Target, an outer membrane protein beta-barrel domain-containing protein from Campylobacterota: MVKKLGMVLLCTALGSSVYARDISESQKFIGVEVSITEVQGNQPSDTSHDQSYGLRVGAQNEKWRTMFTLNYFDSGEHNVEKLFLSVDYFFLKSDMMDNYALQPYLGVNVGYMNFESTGGIDASGFLYGAQAGVVIDVTDEVGFDVGYRYSLSSADELDHTGDVVFGINYQY

Starting design, an 80-residue helical minibinder: QTPKQKRRKKIRKAIIRFAREFLRFIIEKLKKRPDNSPKIKIAIKITEALLKLLEVLEENIDSPKAVSKAAKAFVKVLNQ

The site lies mostly on the target's strands. A hydrophobic stretch including V32, V138, V142, F144 and I168 is flanked by tyrosines and acidic residues, and the binder covers it mainly with its first two helices. The structures here are models, so every effect on binding is a prediction, not a measurement.

The first variant is I26T/L50Q/L57Y. Binder I26 rests against target V142, I168 and Y170, L50 against V34, F166 and I168, and L57 grazes Q51. This combination is expected to reduce affinity sharply and is dropped. T26 keeps only V142 and Q50 loses F166, while Y57 reaches target Y53. Putting polar groups on the hydrophobic stretch is a plausible cause, though the changes cannot be separated.

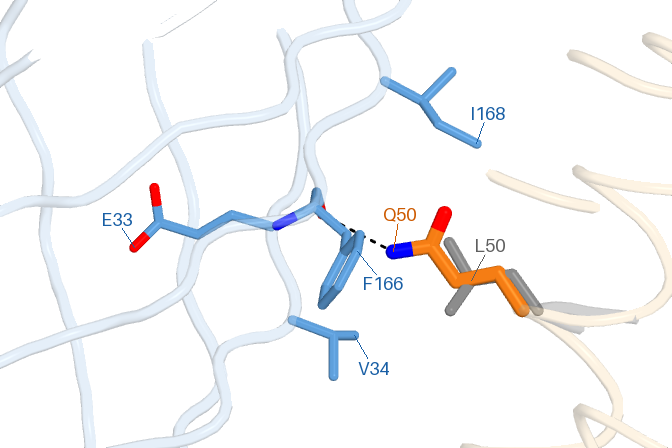
L50Q beside target V34, F166 and I168, with the old side chain gray, the new one orange and target residues blue. Throughout, dashed lines are the polar contacts of just the one model drawn; a bond that most other predictions lack is treated as absent in the text.

K4R alters a first-helix lysine that forms salt bridges with target E116 and D122. Predicted affinity stays about the same, so lysine remains. Arginine makes the same bridges, suggesting that either positive side chain serves.

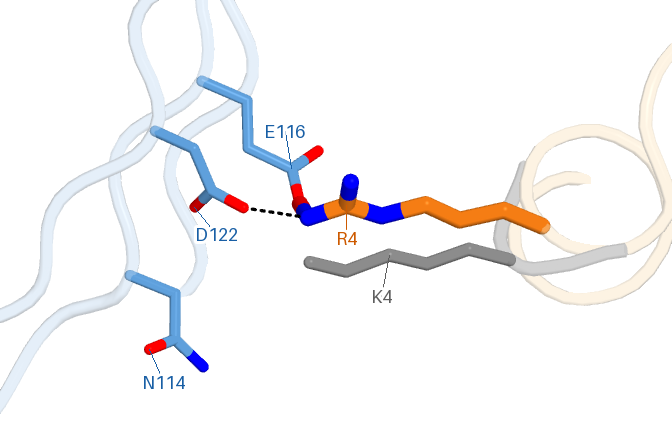
K4R with target N114, E116 and D122.

In F18L/A43V, the original phenylalanine lies on target L55, and the alanine, in the second helix, sits against V138 and F144. A large reduction in affinity is expected, and neither change is kept. No reliable bound arrangement emerges, so there are no contacts to explain the result. Branched valine might crowd a space suited to alanine.

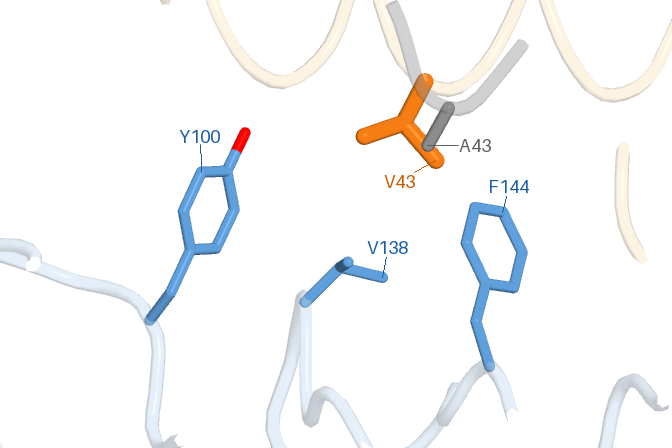
A43V with target Y100, V138 and F144.

R8N/K39E replaces two positive residues. Binder R8 pairs with target E81 and E116, while K39 leans on Y100 and hydrogen-bonds to the backbone of V138. The pair is expected to reduce affinity greatly and is set aside. N8 only skims the acidic patch, and E39 trades the V138 bond for one to N99. Lost reach at position 8 and added negative charge against an acidic target could both contribute.

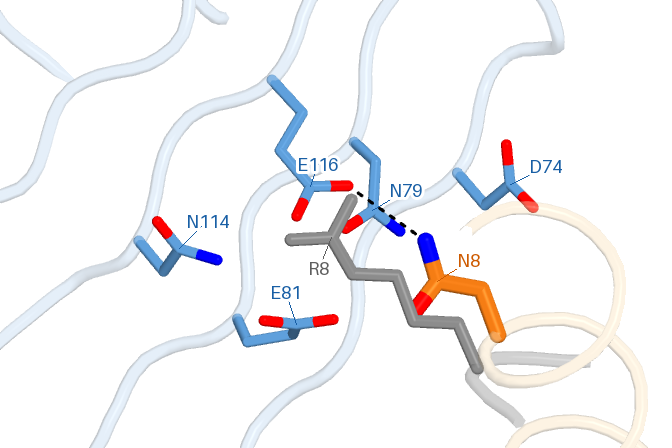
R8N among target D74, N79, E81 and E116.

Next comes F22S/R33Y. Binder F22 spreads across target I30, G31, V32, I168 and Y170, and R33, in a loop, touches T139 and pairs with D140. These changes are expected to reduce affinity and go no further. Serine just brushes V32, and tyrosine keeps T139 without the salt bridge. Losing the broad aromatic contact probably matters, though the missing charge may too.

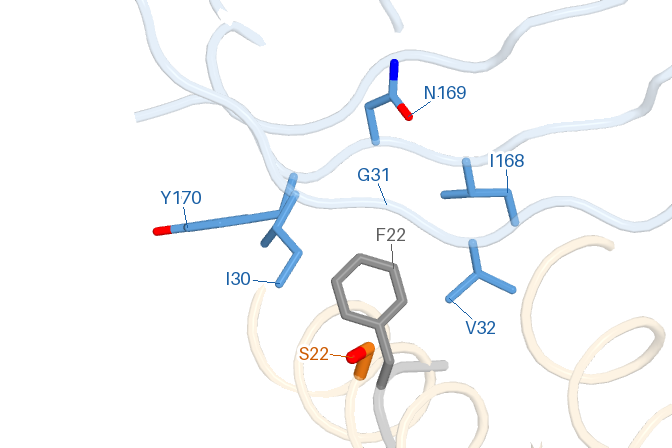
F22S with target I30, G31, V32, I168 and Y170.

L53Y changes a second-helix leucine that makes only glancing contact with target V34 and Q51. It is expected to enhance affinity, and this variant becomes the best design so far. The tyrosine lies against Q51 and hydrogen-bonds to it, so its longer, polar-tipped side chain seems to suit this polar edge of the site.

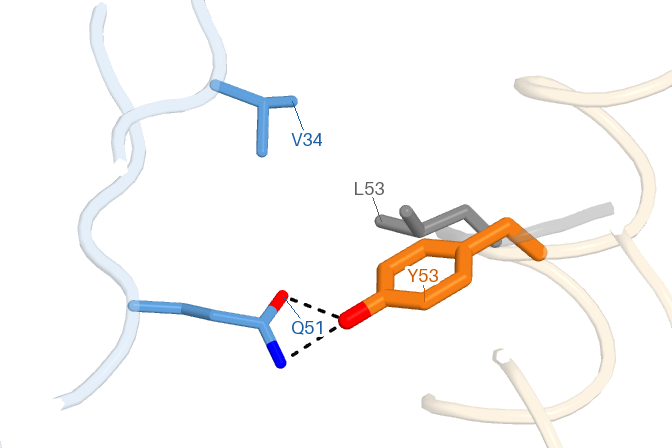
L53Y with target V34 and Q51.

On that background, R8F replaces an arginine that now touches target N79 and pairs with E116. Little change in affinity is expected, and arginine stays. The ring contacts target Y72, D74, N79 and E81, which may make up for the lost salt bridge. Positive charge is apparently not essential here.

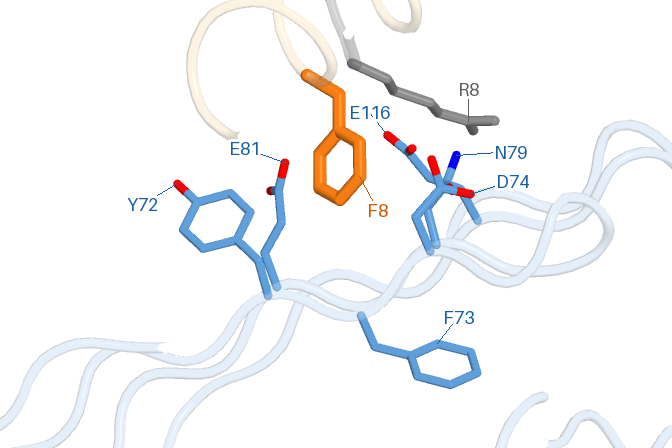
R8F with target Y72, D74, N79, E81 and E116.

I15V/L57R involves an isoleucine touching target Y53 and Y72 and a leucine that also meets target Y53. Together the changes are expected to enhance affinity, and both join L53Y in the best design so far. V15 retains only target Y53, but R57 forms a salt bridge with D50 and a hydrogen bond with Q51. Those polar contacts are an attractive explanation, although neither change is tested alone.

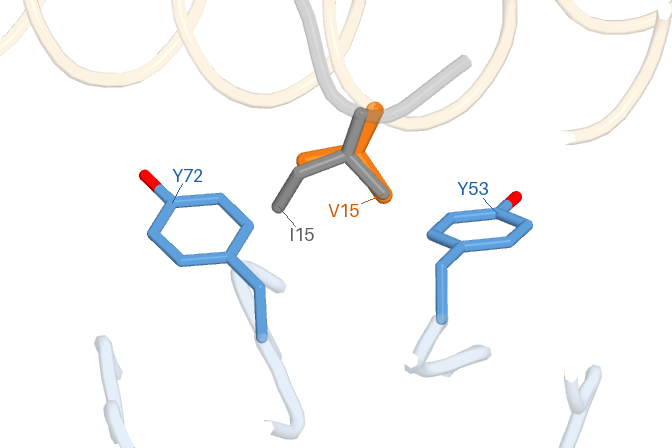
I15V with target Y53 and Y72.

In I11E/L23H/I40N, binder I11 starts against target Y72, L23 lightly meets V32 and I168, and I40 rests on T139. Affinity is expected to fall, so the variant is discarded. E11 hydrogen-bonds to Y72 but lies near the like charge of E81, H23 contacts I168, and N40 nearly lets go of T139. Repulsion and poorer hydrophobic contact may outweigh the new bond.

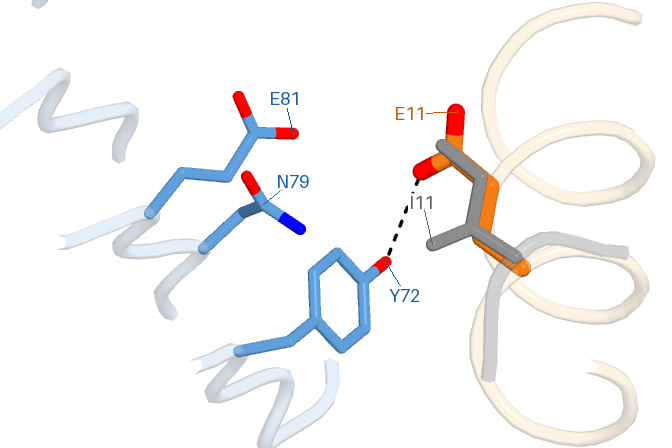
I11E with target Y72, N79 and E81.

K4R returns in a design where the lysine only grazes target E116 and D122. It is expected to leave affinity essentially unchanged and is not adopted. Arginine restores both salt bridges, but such pairs may gain little over contact with water.

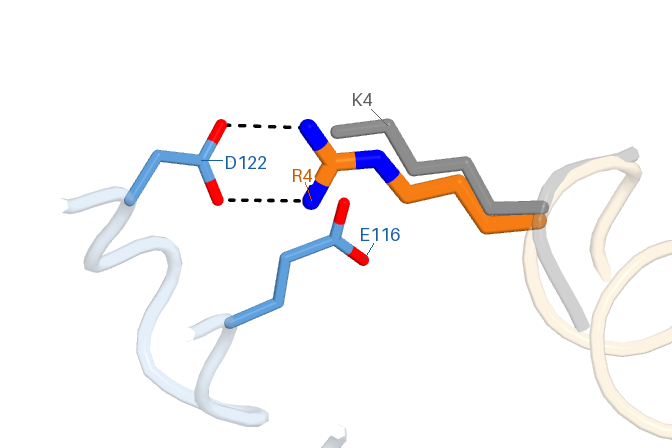
K4R with target E116 and D122.

I16L/L50A alters an isoleucine lying on target Y53 and a leucine now in faint contact with I168. The expected effect is reduced affinity, and both original residues stay. L16 still meets target Y53, whereas A50 has no lasting contact with the target. The shorter side chain may leave a gap at the interface or between the binder's helices, though I16L could share the cost.

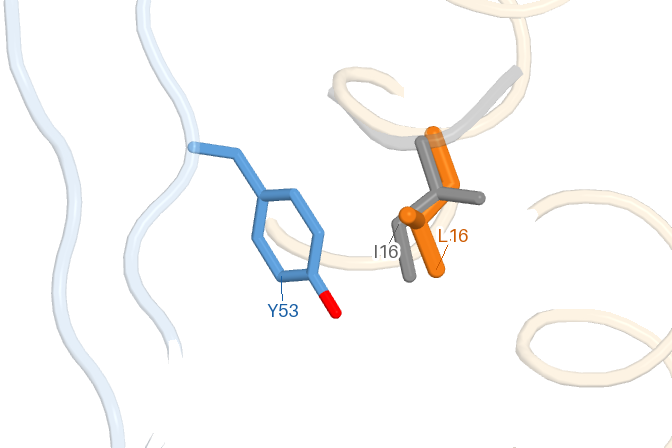
I16L beside target Y53.

R12M/A19V/K39I spans both helices. Binder R12 hydrogen-bonds to the backbone of target D74, and A19 hardly reaches V32. K39 bonds to the backbones of N99 and V138 and lies beside Y100. The set is expected to enhance affinity and is carried forward as the best design so far. M12 lies across target Y53, Y72 and D74, V19 settles on V32, and I39 contacts Y100 and V138. Added nonpolar contact seems to repay the lost hydrogen bonds, with the credit belonging to the group.

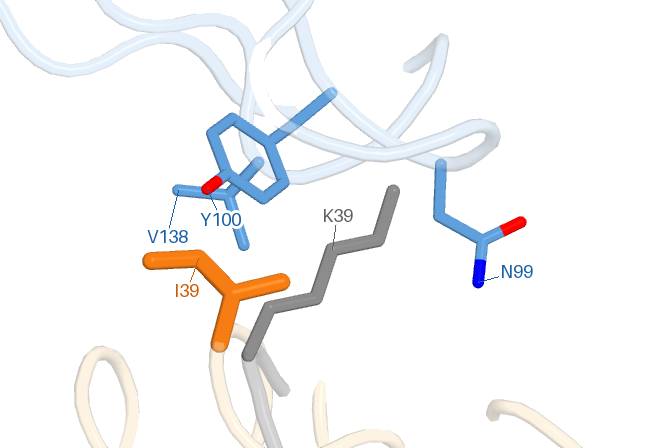
K39I with target N99, Y100 and V138.

A43E changes only the alanine facing target V138 and F144. This is expected to reduce affinity severely, and alanine is retained. Glutamate touches the same residues, while binder L50 loses target V34. A larger, charged side chain probably fits badly in this hydrophobic spot, where nothing offsets its separation from water.

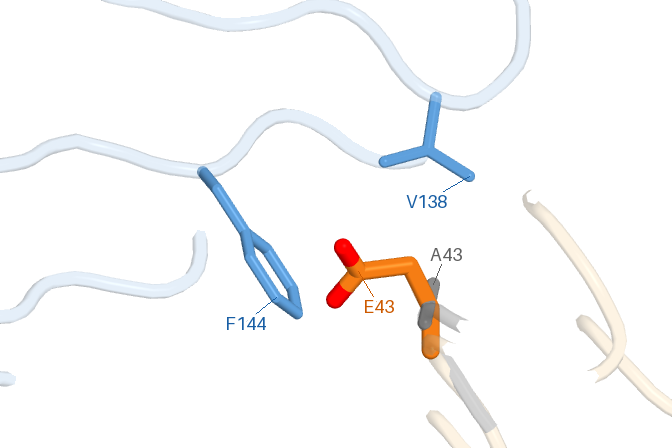
A43E with target V138 and F144.

V19S/L30M/A43H revisits that alanine, along with the valine on target V32 and a leucine on V142. A steep drop in affinity is expected, and none of the changes is kept. S19 still meets V32, M30 adds F144 and H43 adds Y100, but the binder shifts, losing the R33 salt bridge to target D140 and the I39 contact with V138. Crowding at position 43 would fit the valine and glutamate results, though polar S19 may also contribute.

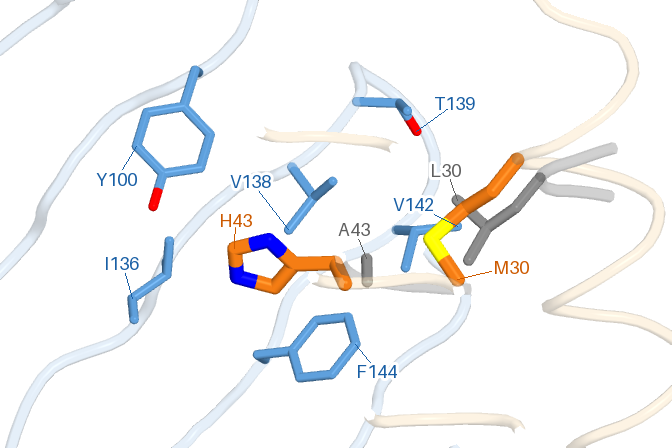
A43H and L30M with target Y100, V138, V142 and F144.

In F22R/L54E, the phenylalanine covers target I30, G31, V32 and Y170, and the leucine touches target Y53. The variant is expected to reduce affinity greatly and is left behind. R22 keeps only V32, while E54 hydrogen-bonds to target Y53. As with serine, removing the ring at position 22 likely uncovers hydrophobic surface, although L54E may add to the loss.

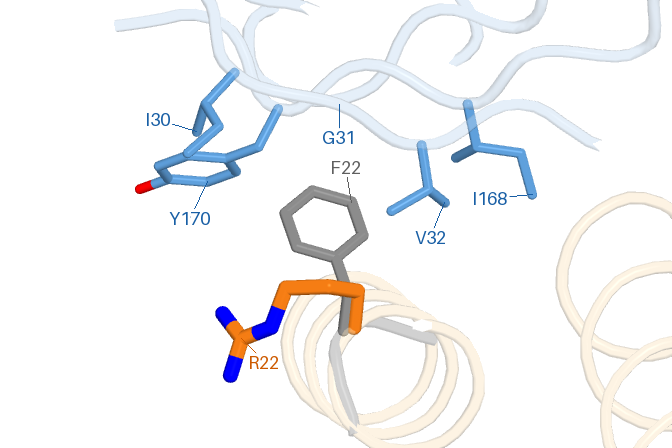
F22R with target I30, G31, V32, I168 and Y170.

The best design overall carries R12M/I15V/A19V/K39I/L53Y/L57R: QTPKQKRRKKIMKAVIRFVREFLRFIIEKLKKRPDNSPIIKIAIKITEALLKYLEVREENIDSPKAVSKAAKAFVKVLNQ

It is expected to enhance affinity greatly over the starting design, and its interface is modelled with confidence.

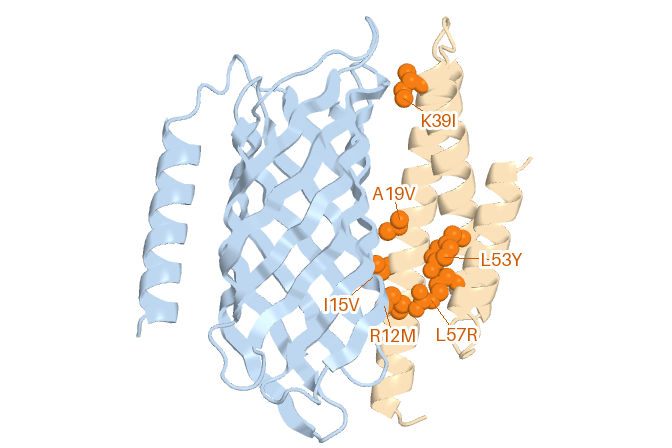
The final complex, with the target pale blue, the binder pale orange and side chains that differ from the start as orange spheres.

Against this target, the predictions favor a hydrophobic center, with binder F22 over target I30 to V32 and Y170, I26 on V142 and I168, L50 on V34, and a small alanine at position 43 against V138 and F144. As a group, nonpolar M12, V19 and I39 extend that surface. At the polar edge, the models favor binder Y53 bonding to target Q51 and, alongside V15, R57 pairing with D50. Position 4 accepts lysine or arginine, and position 8 arginine or phenylalanine.

The predictions disfavor larger residues at position 43, polar or charged replacements in the hydrophobic center, and an acidic side chain near target E81. Most of these warnings come from combined changes, with A43E the one shown in isolation.